# A nanobody on the helical face of a GreA/GreB domain

The surface this nanobody covers is helical. Leucine, valine, methionine and tyrosine side chains lie among lysines and glutamates, whose charged tips sit on nonpolar stems. It belongs to a transcription elongation factor GreA/GreB N-terminal domain-containing protein from the Patescibacteria group.

Target sequence: MENEKLKNLEKELDLYRKKLTQMQKDWSASRGGSRYGDEYLEMQIKVYQDMIISVKKEIFELRRKK

Starting nanobody: EVQLVESGGGLVQPGGSLRLSCAASGFTISDNKMSWVRQAPGKGLEWIGRIADDGYTLYNPSLESLVTISRDNSKNTLYLQMNSLRAEDTATYYCARLRDGSNDGSGNTAGWVWGQGTTVTVSS

All structures here, and all verdicts on whether binding rises, falls or holds, come from computation rather than measurement. Numbering is sequential along each chain, not an antibody scheme. Each mutant is built from, and compared with, the best design so far, called the incumbent.

## The loops facing the target's first helix

We begin in CDR3 with arginine 99 to phenylalanine. The arginine makes a backbone hydrogen bond to target Lys19. This substitution is predicted to yield a tighter binder, and the mutant becomes the incumbent. Phe99 packs against target Leu15 and Lys19, while binder Trp112 loses its hydrogen bond to target Tyr48 and its contact with Met51. A neutral ring probably suits a leucine and a lysine stem better than another positive charge does.

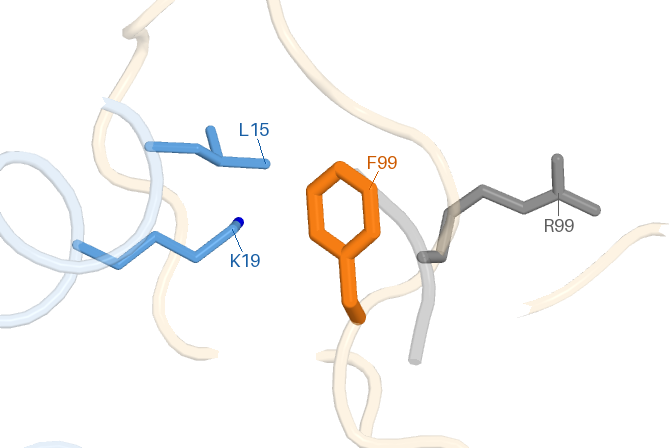
Arginine 99 to phenylalanine beside target Leu15 and Lys19, with the old side chain gray, the new one orange and target residues blue. Throughout, dashed lines are the polar contacts of just the one model drawn; a bond that most other predictions lack is treated as absent in the text.

In CDR2, aspartate 54 to phenylalanine replaces a residue that just grazes target Asn8. The mutant's predicted affinity decreases. Phe54 finds no lasting partner, and binder Phe99 loses target Leu15. The new ring is probably left in solvent, where aspartate is more at home.

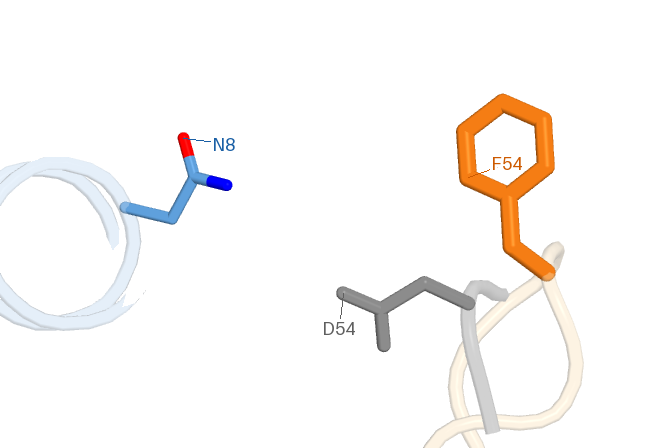
Aspartate 54 to phenylalanine, with target Asn8.

Next come lysine 33 to phenylalanine in CDR1, with asparagine 103 to aspartate and glycine 105 to leucine in CDR3. Lys33 rests on target Glu12, while Asn103 and Gly105 skim target Leu15 and Lys18, respectively. The set is predicted to benefit binding, and all three substitutions are carried forward. Phe33 stays on Glu12, Asp103 has no steady partner, and Leu105 lies against target Lys18, Lys19 and Gln22. Binder Leu45 also gains a backbone hydrogen bond to target Lys46. Added packing is a plausible cause, but no single substitution can take the credit.

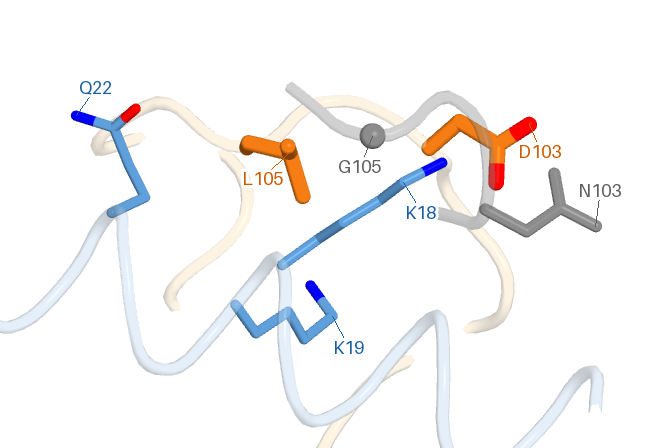
Glycine 105 to leucine and asparagine 103 to aspartate near target Lys18, Lys19 and Gln22, with the old binder laid onto the new pose.

Arginine 50 to tyrosine alters a CDR2 residue that forms a salt bridge with target Glu12. Modelled affinity moves sharply downward. Tyr50 still touches Glu12 and hydrogen bonds to it, but binder Tyr56 loses target Leu9, and Phe99 loses target Leu15. A neutral hydroxyl appears to be a poor replacement for the charge pair.

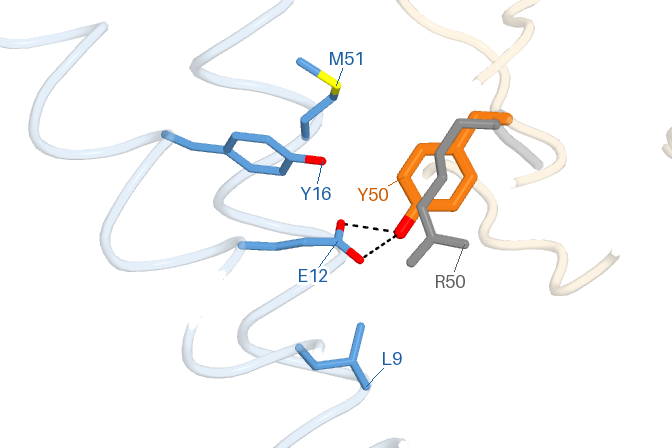
Arginine 50 to tyrosine among target Leu9, Glu12, Tyr16 and Met51.

## CDR2 and the target's second helix

Leucine 58 to asparagine is paired with tyrosine 59 to glutamine. Leu58 covers target Ser54, Val55 and Glu58, and Tyr59 makes a backbone hydrogen bond to Ser54. The pair yields a looser predicted binder. Gln59 keeps the backbone bond, and Asn58 hydrogen bonds to Ser54 but leaves Val55 and Glu58. The lost nonpolar cover may outweigh both this bond and a new salt bridge from binder Glu64 to target Lys57.

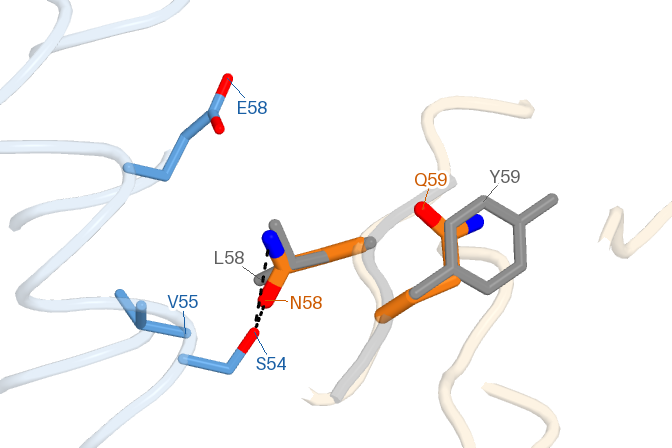
Leucine 58 to asparagine and tyrosine 59 to glutamine, with target Ser54, Val55 and Glu58.

Tyrosine 56 to alanine with leucine 58 to lysine changes the same leucine, along with a ring that lies on target Lys5 and Leu9 and hydrogen bonds to Glu58. Computed affinity falls steeply. The binder cannot be placed reliably, so its contacts are unknown. Removing a ring while putting a charge near target Val55 could disrupt this whole patch.

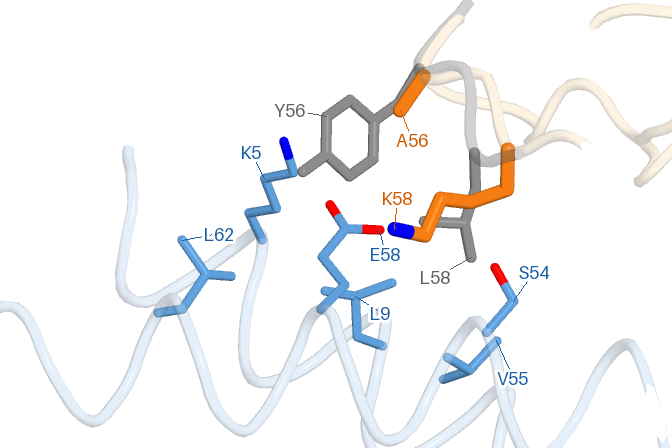
Tyrosine 56 to alanine and leucine 58 to lysine, with target Lys5, Leu9, Ser54, Val55, Glu58 and Leu62.

## CDR3 and its partner loops across both helices

Consider threonine 109 to glutamine with tryptophan 112 to glutamine, both in CDR3. In the incumbent, Thr109 has no steady contact, and Trp112 sits on target Gln44 and Val47. The pair is predicted to be roughly neutral for binding and is not kept. Gln109 brushes Gln44, and Gln112 hydrogen bonds to target Tyr40 and Gln44. Binder Val37 and Phe99 lose target Val47 and Lys19, respectively. The polar bonds may offset the lost packing.

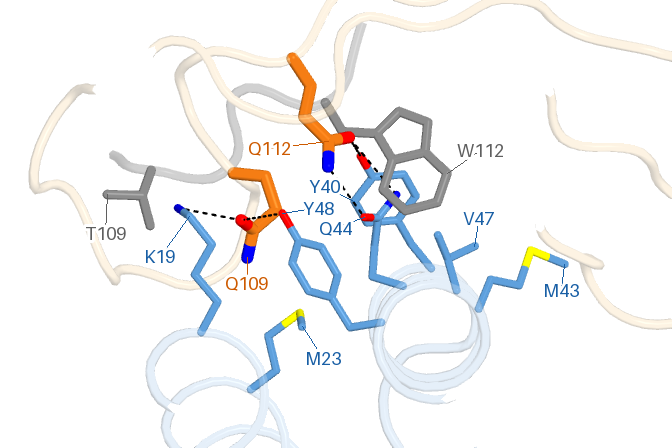
Threonine 109 and tryptophan 112 each to glutamine, amid target residues including Tyr40, Gln44 and Val47.

The next mutant combines tyrosine 56 to glutamate, phenylalanine 99 to methionine and threonine 109 to glutamate. Tyr56 engages target Lys5, Leu9 and Glu58, Phe99 now spans target Leu15, Tyr16 and Lys19, and Thr109 is free. Predicted affinity moves downward. Glu56 has only a salt bridge to Lys5, Met99 misses Lys19, and Glu109 finds no partner. Binder Trp112 gains target Tyr48, while Val37 loses target Val47. Giving up aromatic surface may be the cost, though the blame cannot be divided.

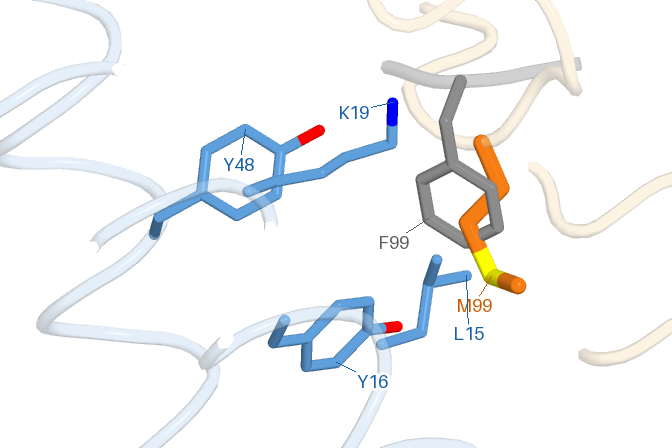
Phenylalanine 99 to methionine, with target Leu15, Tyr16, Lys19 and Tyr48.

Phenylalanine 33 to methionine and leucine 105 to glutamate replace the ring on target Glu12 and the leucine on target Lys18, Lys19 and Gln22. The expected result is a looser binder. Met33 only skims target Glu12 and Tyr16, Glu105 hardly reaches Lys18, and binder Leu45 loses its bond to target Lys46. The glutamate forms no salt bridge with the nearby lysines, so the lost packing seems to go unrepaid.

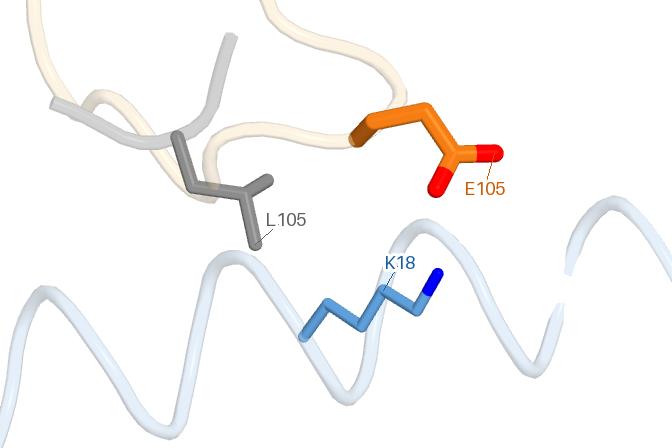
Leucine 105 to glutamate near target Lys18, with the old binder laid onto the new pose.

Now take tyrosine 56 to aspartate with tryptophan 112 to leucine, removing the rings on target Lys5 and Leu9 and on target Gln44 and Val47. The mutant's modelled affinity decreases. Asp56 forms a salt bridge with Lys5, and Leu112 retains only Gln44. Reduced packing at either site could be responsible.

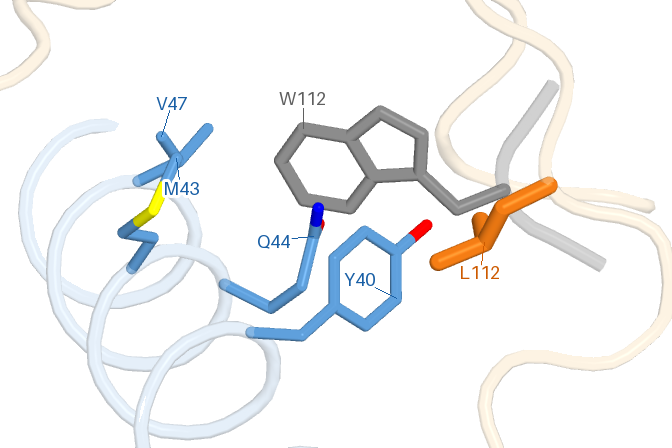
Tryptophan 112 to leucine, with target Tyr40, Met43, Gln44 and Val47.

Tyrosine 56 to aspartate returns with tryptophan 112 to glycine and phenylalanine 33 to tyrosine, changing those same rings and the one on target Glu12. This set is predicted to be about neutral, and the incumbent stays. Tyr33 holds Glu12, Asp56 pairs with target Lys5, and Gly112 scarcely meets target Tyr40. Binder Val37 loses target Val47, but Asp103 gains a salt bridge to target Lys19, and binder Trp114 settles on target Gln44. These gains may compensate for the missing rings.

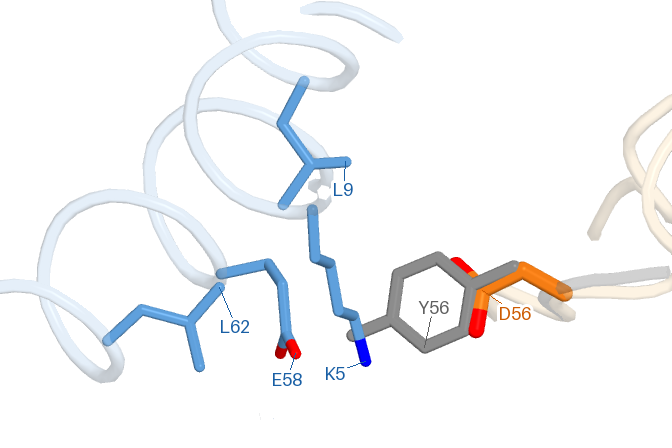
Tyrosine 56 to aspartate, with target Lys5, Leu9, Glu58 and Leu62.

Leucine 105 to serine with tryptophan 112 to leucine alters the side chains on target Lys18, Lys19 and Gln22 and on target Gln44 and Val47. Computed affinity moves far downward. Ser105 has no stable contact, and Leu112 lies on target Val47 and Tyr48. In the binder's framework, Leu45 loses its bond to target Lys46, and Pro61 leaves target Ser54. Trimming both CDR3 side chains may unsettle the wider interface.

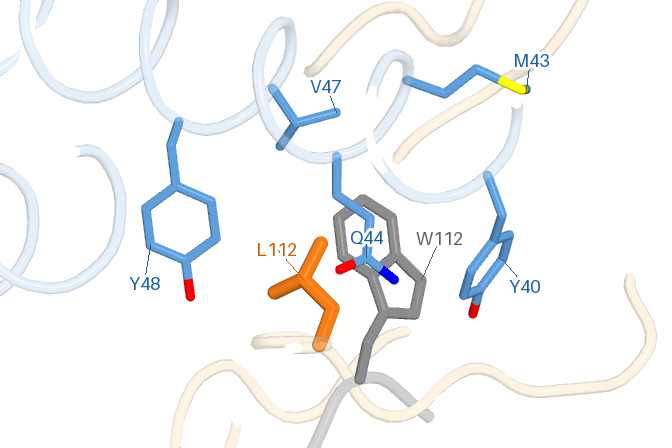
Tryptophan 112 to leucine, with target Tyr40, Met43, Gln44, Val47 and Tyr48.

Phenylalanine 99 to leucine and leucine 105 to glycine both change residues that lean on target Lys19. Together they yield a weaker predicted binder. Leu99 keeps target Leu15 and Tyr16 but not Lys19, and Gly105 makes no lasting contact. Binder Asp103 pairs with Lys19 and Trp112 reaches target Tyr48, while framework Val37 and Pro61 lose target Val47 and Ser54. The lost packing apparently outweighs the gains.

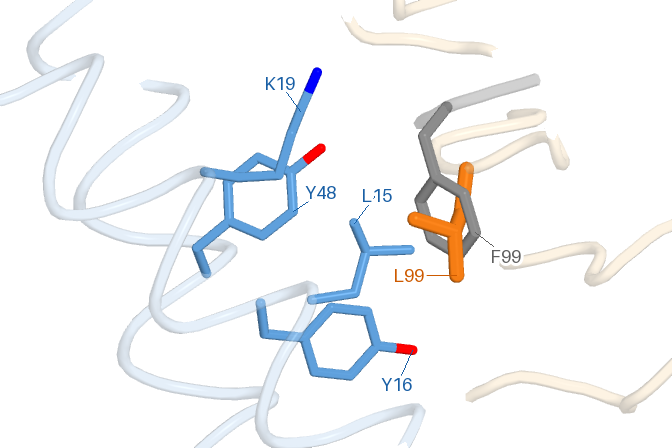
Phenylalanine 99 to leucine, with target Leu15, Tyr16, Lys19 and Tyr48.

Tyrosine 56 to aspartate is next combined with leucine 105 to serine, changing the contacts around target Lys5 and Lys18. Predicted affinity is roughly maintained, and the incumbent stands. Asp56 again pairs with Lys5, and Ser105 is unengaged. Each substitution fares worse alongside Leu112 than the two do together, which casts suspicion on that leucine.

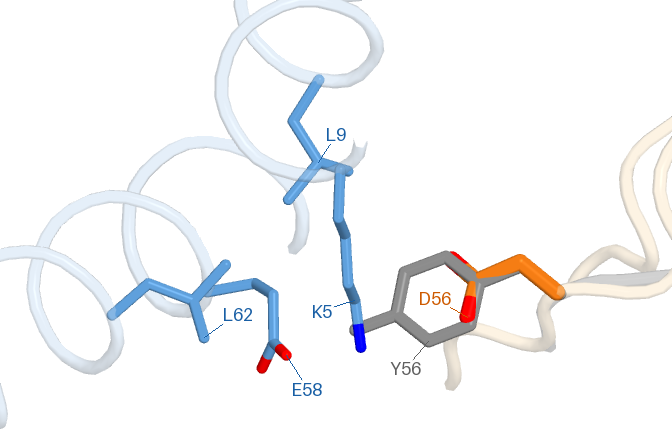
Tyrosine 56 to aspartate beside target Lys5, Leu9, Glu58 and Leu62.

Another mutant carries tyrosine 59 to serine, phenylalanine 99 to tryptophan and tryptophan 112 to leucine. The old residues respectively bond to target Ser54, cover target Leu15, Tyr16 and Lys19, and rest on target Gln44 and Val47. The set is predicted to be strongly detrimental to binding. Ser59 merely grazes Ser54, Trp99 exchanges Lys19 for target Glu12, and Leu112 keeps only Gln44. Losses at separate sites probably add up.

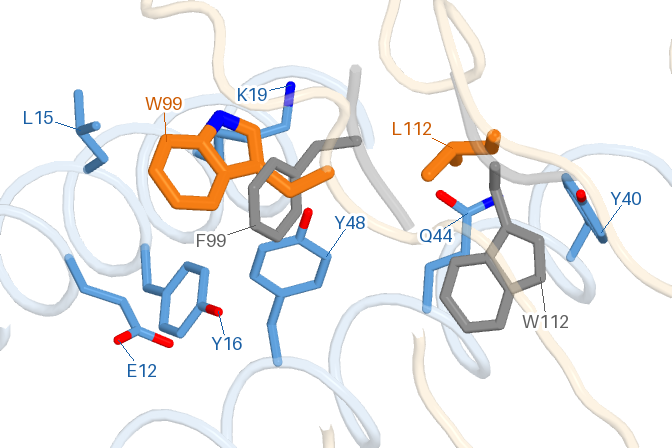
Phenylalanine 99 to tryptophan and tryptophan 112 to leucine, with target residues including Glu12, Leu15, Tyr16, Lys19 and Gln44.

Leucine 58 to phenylalanine, leucine 98 to isoleucine and leucine 105 to valine all preserve nonpolar character. Leu58 covers the patch around target Val55, and Leu105 the one around target Lys18. Leu98, in CDR3, touches target Met51 and makes a backbone hydrogen bond to Tyr48. Modelled affinity drops greatly. No trustworthy placement emerges, so contacts cannot explain the result, although altered bulk and branching may spoil the fit.

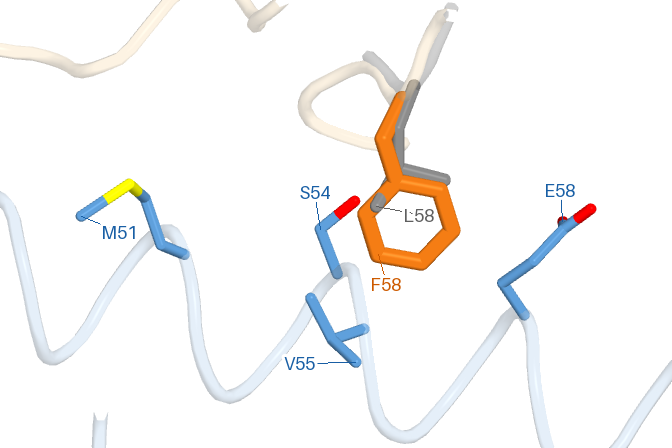
Leucine 58 to phenylalanine near target Met51, Ser54, Val55 and Glu58, with the mutant laid onto the earlier design's pose.

Leucine 105 to glycine with threonine 109 to tyrosine changes the residue on target Lys18, Lys19 and Gln22, and one with no steady partner. The pair yields a tighter predicted binder and becomes the incumbent. Gly105 only brushes target Leu15 and Lys18. Tyr109 nestles against target Gln22, Met23, Asp26 and Leu41, with a hydrogen bond to Asp26 and a backbone hydrogen bond to Gln44. Target Lys19 gains a salt bridge from binder Asp103 and a backbone hydrogen bond from Asn108. A ring bridging both helices is an attractive explanation, but glycine may also help the loop adjust, and neither substitution is tested alone.

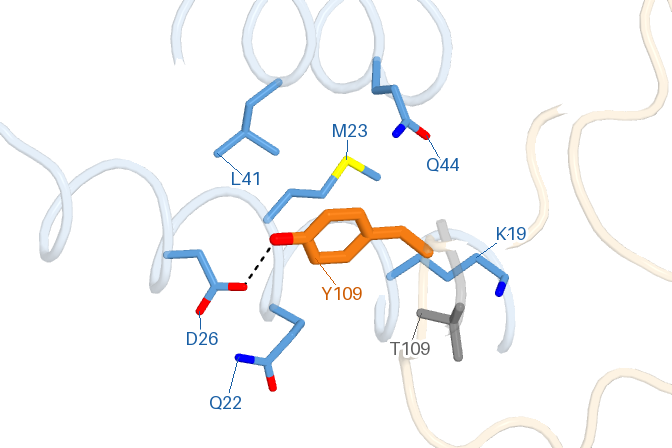
Threonine 109 to tyrosine, with target Lys19, Gln22, Met23, Asp26, Leu41 and Gln44.

## The whole interface

This last mutant is the best overall and is predicted to bind far better than the start. It differs by Phe33, Phe99, Asp103 and Tyr109, with position 105 back at glycine.

Final nanobody: EVQLVESGGGLVQPGGSLRLSCAASGFTISDNFMSWVRQAPGKGLEWIGRIADDGYTLYNPSLESLVTISRDNSKNTLYLQMNSLRAEDTATYYCARLFDGSDDGSGNYAGWVWGQGTTVTVSS

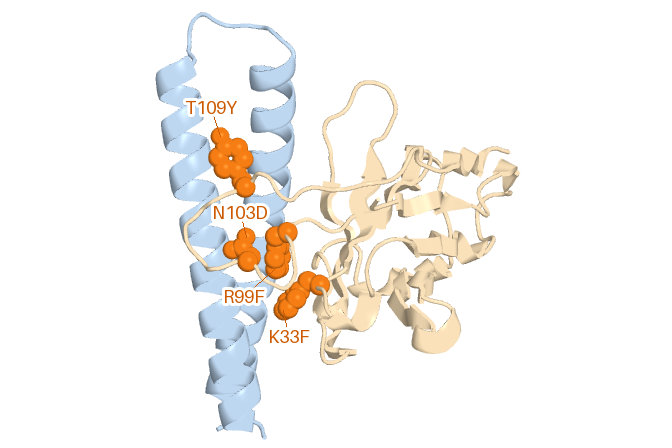
The final complex, with the target pale blue, the binder pale orange and side chains that differ from the start as orange spheres.

The predictions favor a binder that lays nonpolar surface across both helices and pairs target Glu12 with Arg50. In CDR3 they favor phenylalanine at 99, over target Leu15, Tyr16 and Lys19, and tyrosine at 109, reaching target Met23 and Asp26 in the company of Gly105 and Asp103. Along the second helix, the favored design keeps binder Leu58 and Leu98, together with framework Val37, Leu45 and Trp47 around target Val47, although those framework positions are never varied.

Binder positions 33, 56 and 112 are aromatic in the best design, but some combinations tolerate tyrosine at 33, aspartate at 56, and glutamine or glycine at 112. The predictions argue against trading the charge at 50 for tyrosine, or placing a nonpolar ring at 54, where it finds no partner. They also disfavor every combination tried that replaces Leu58 or Phe99, or that puts leucine at 112.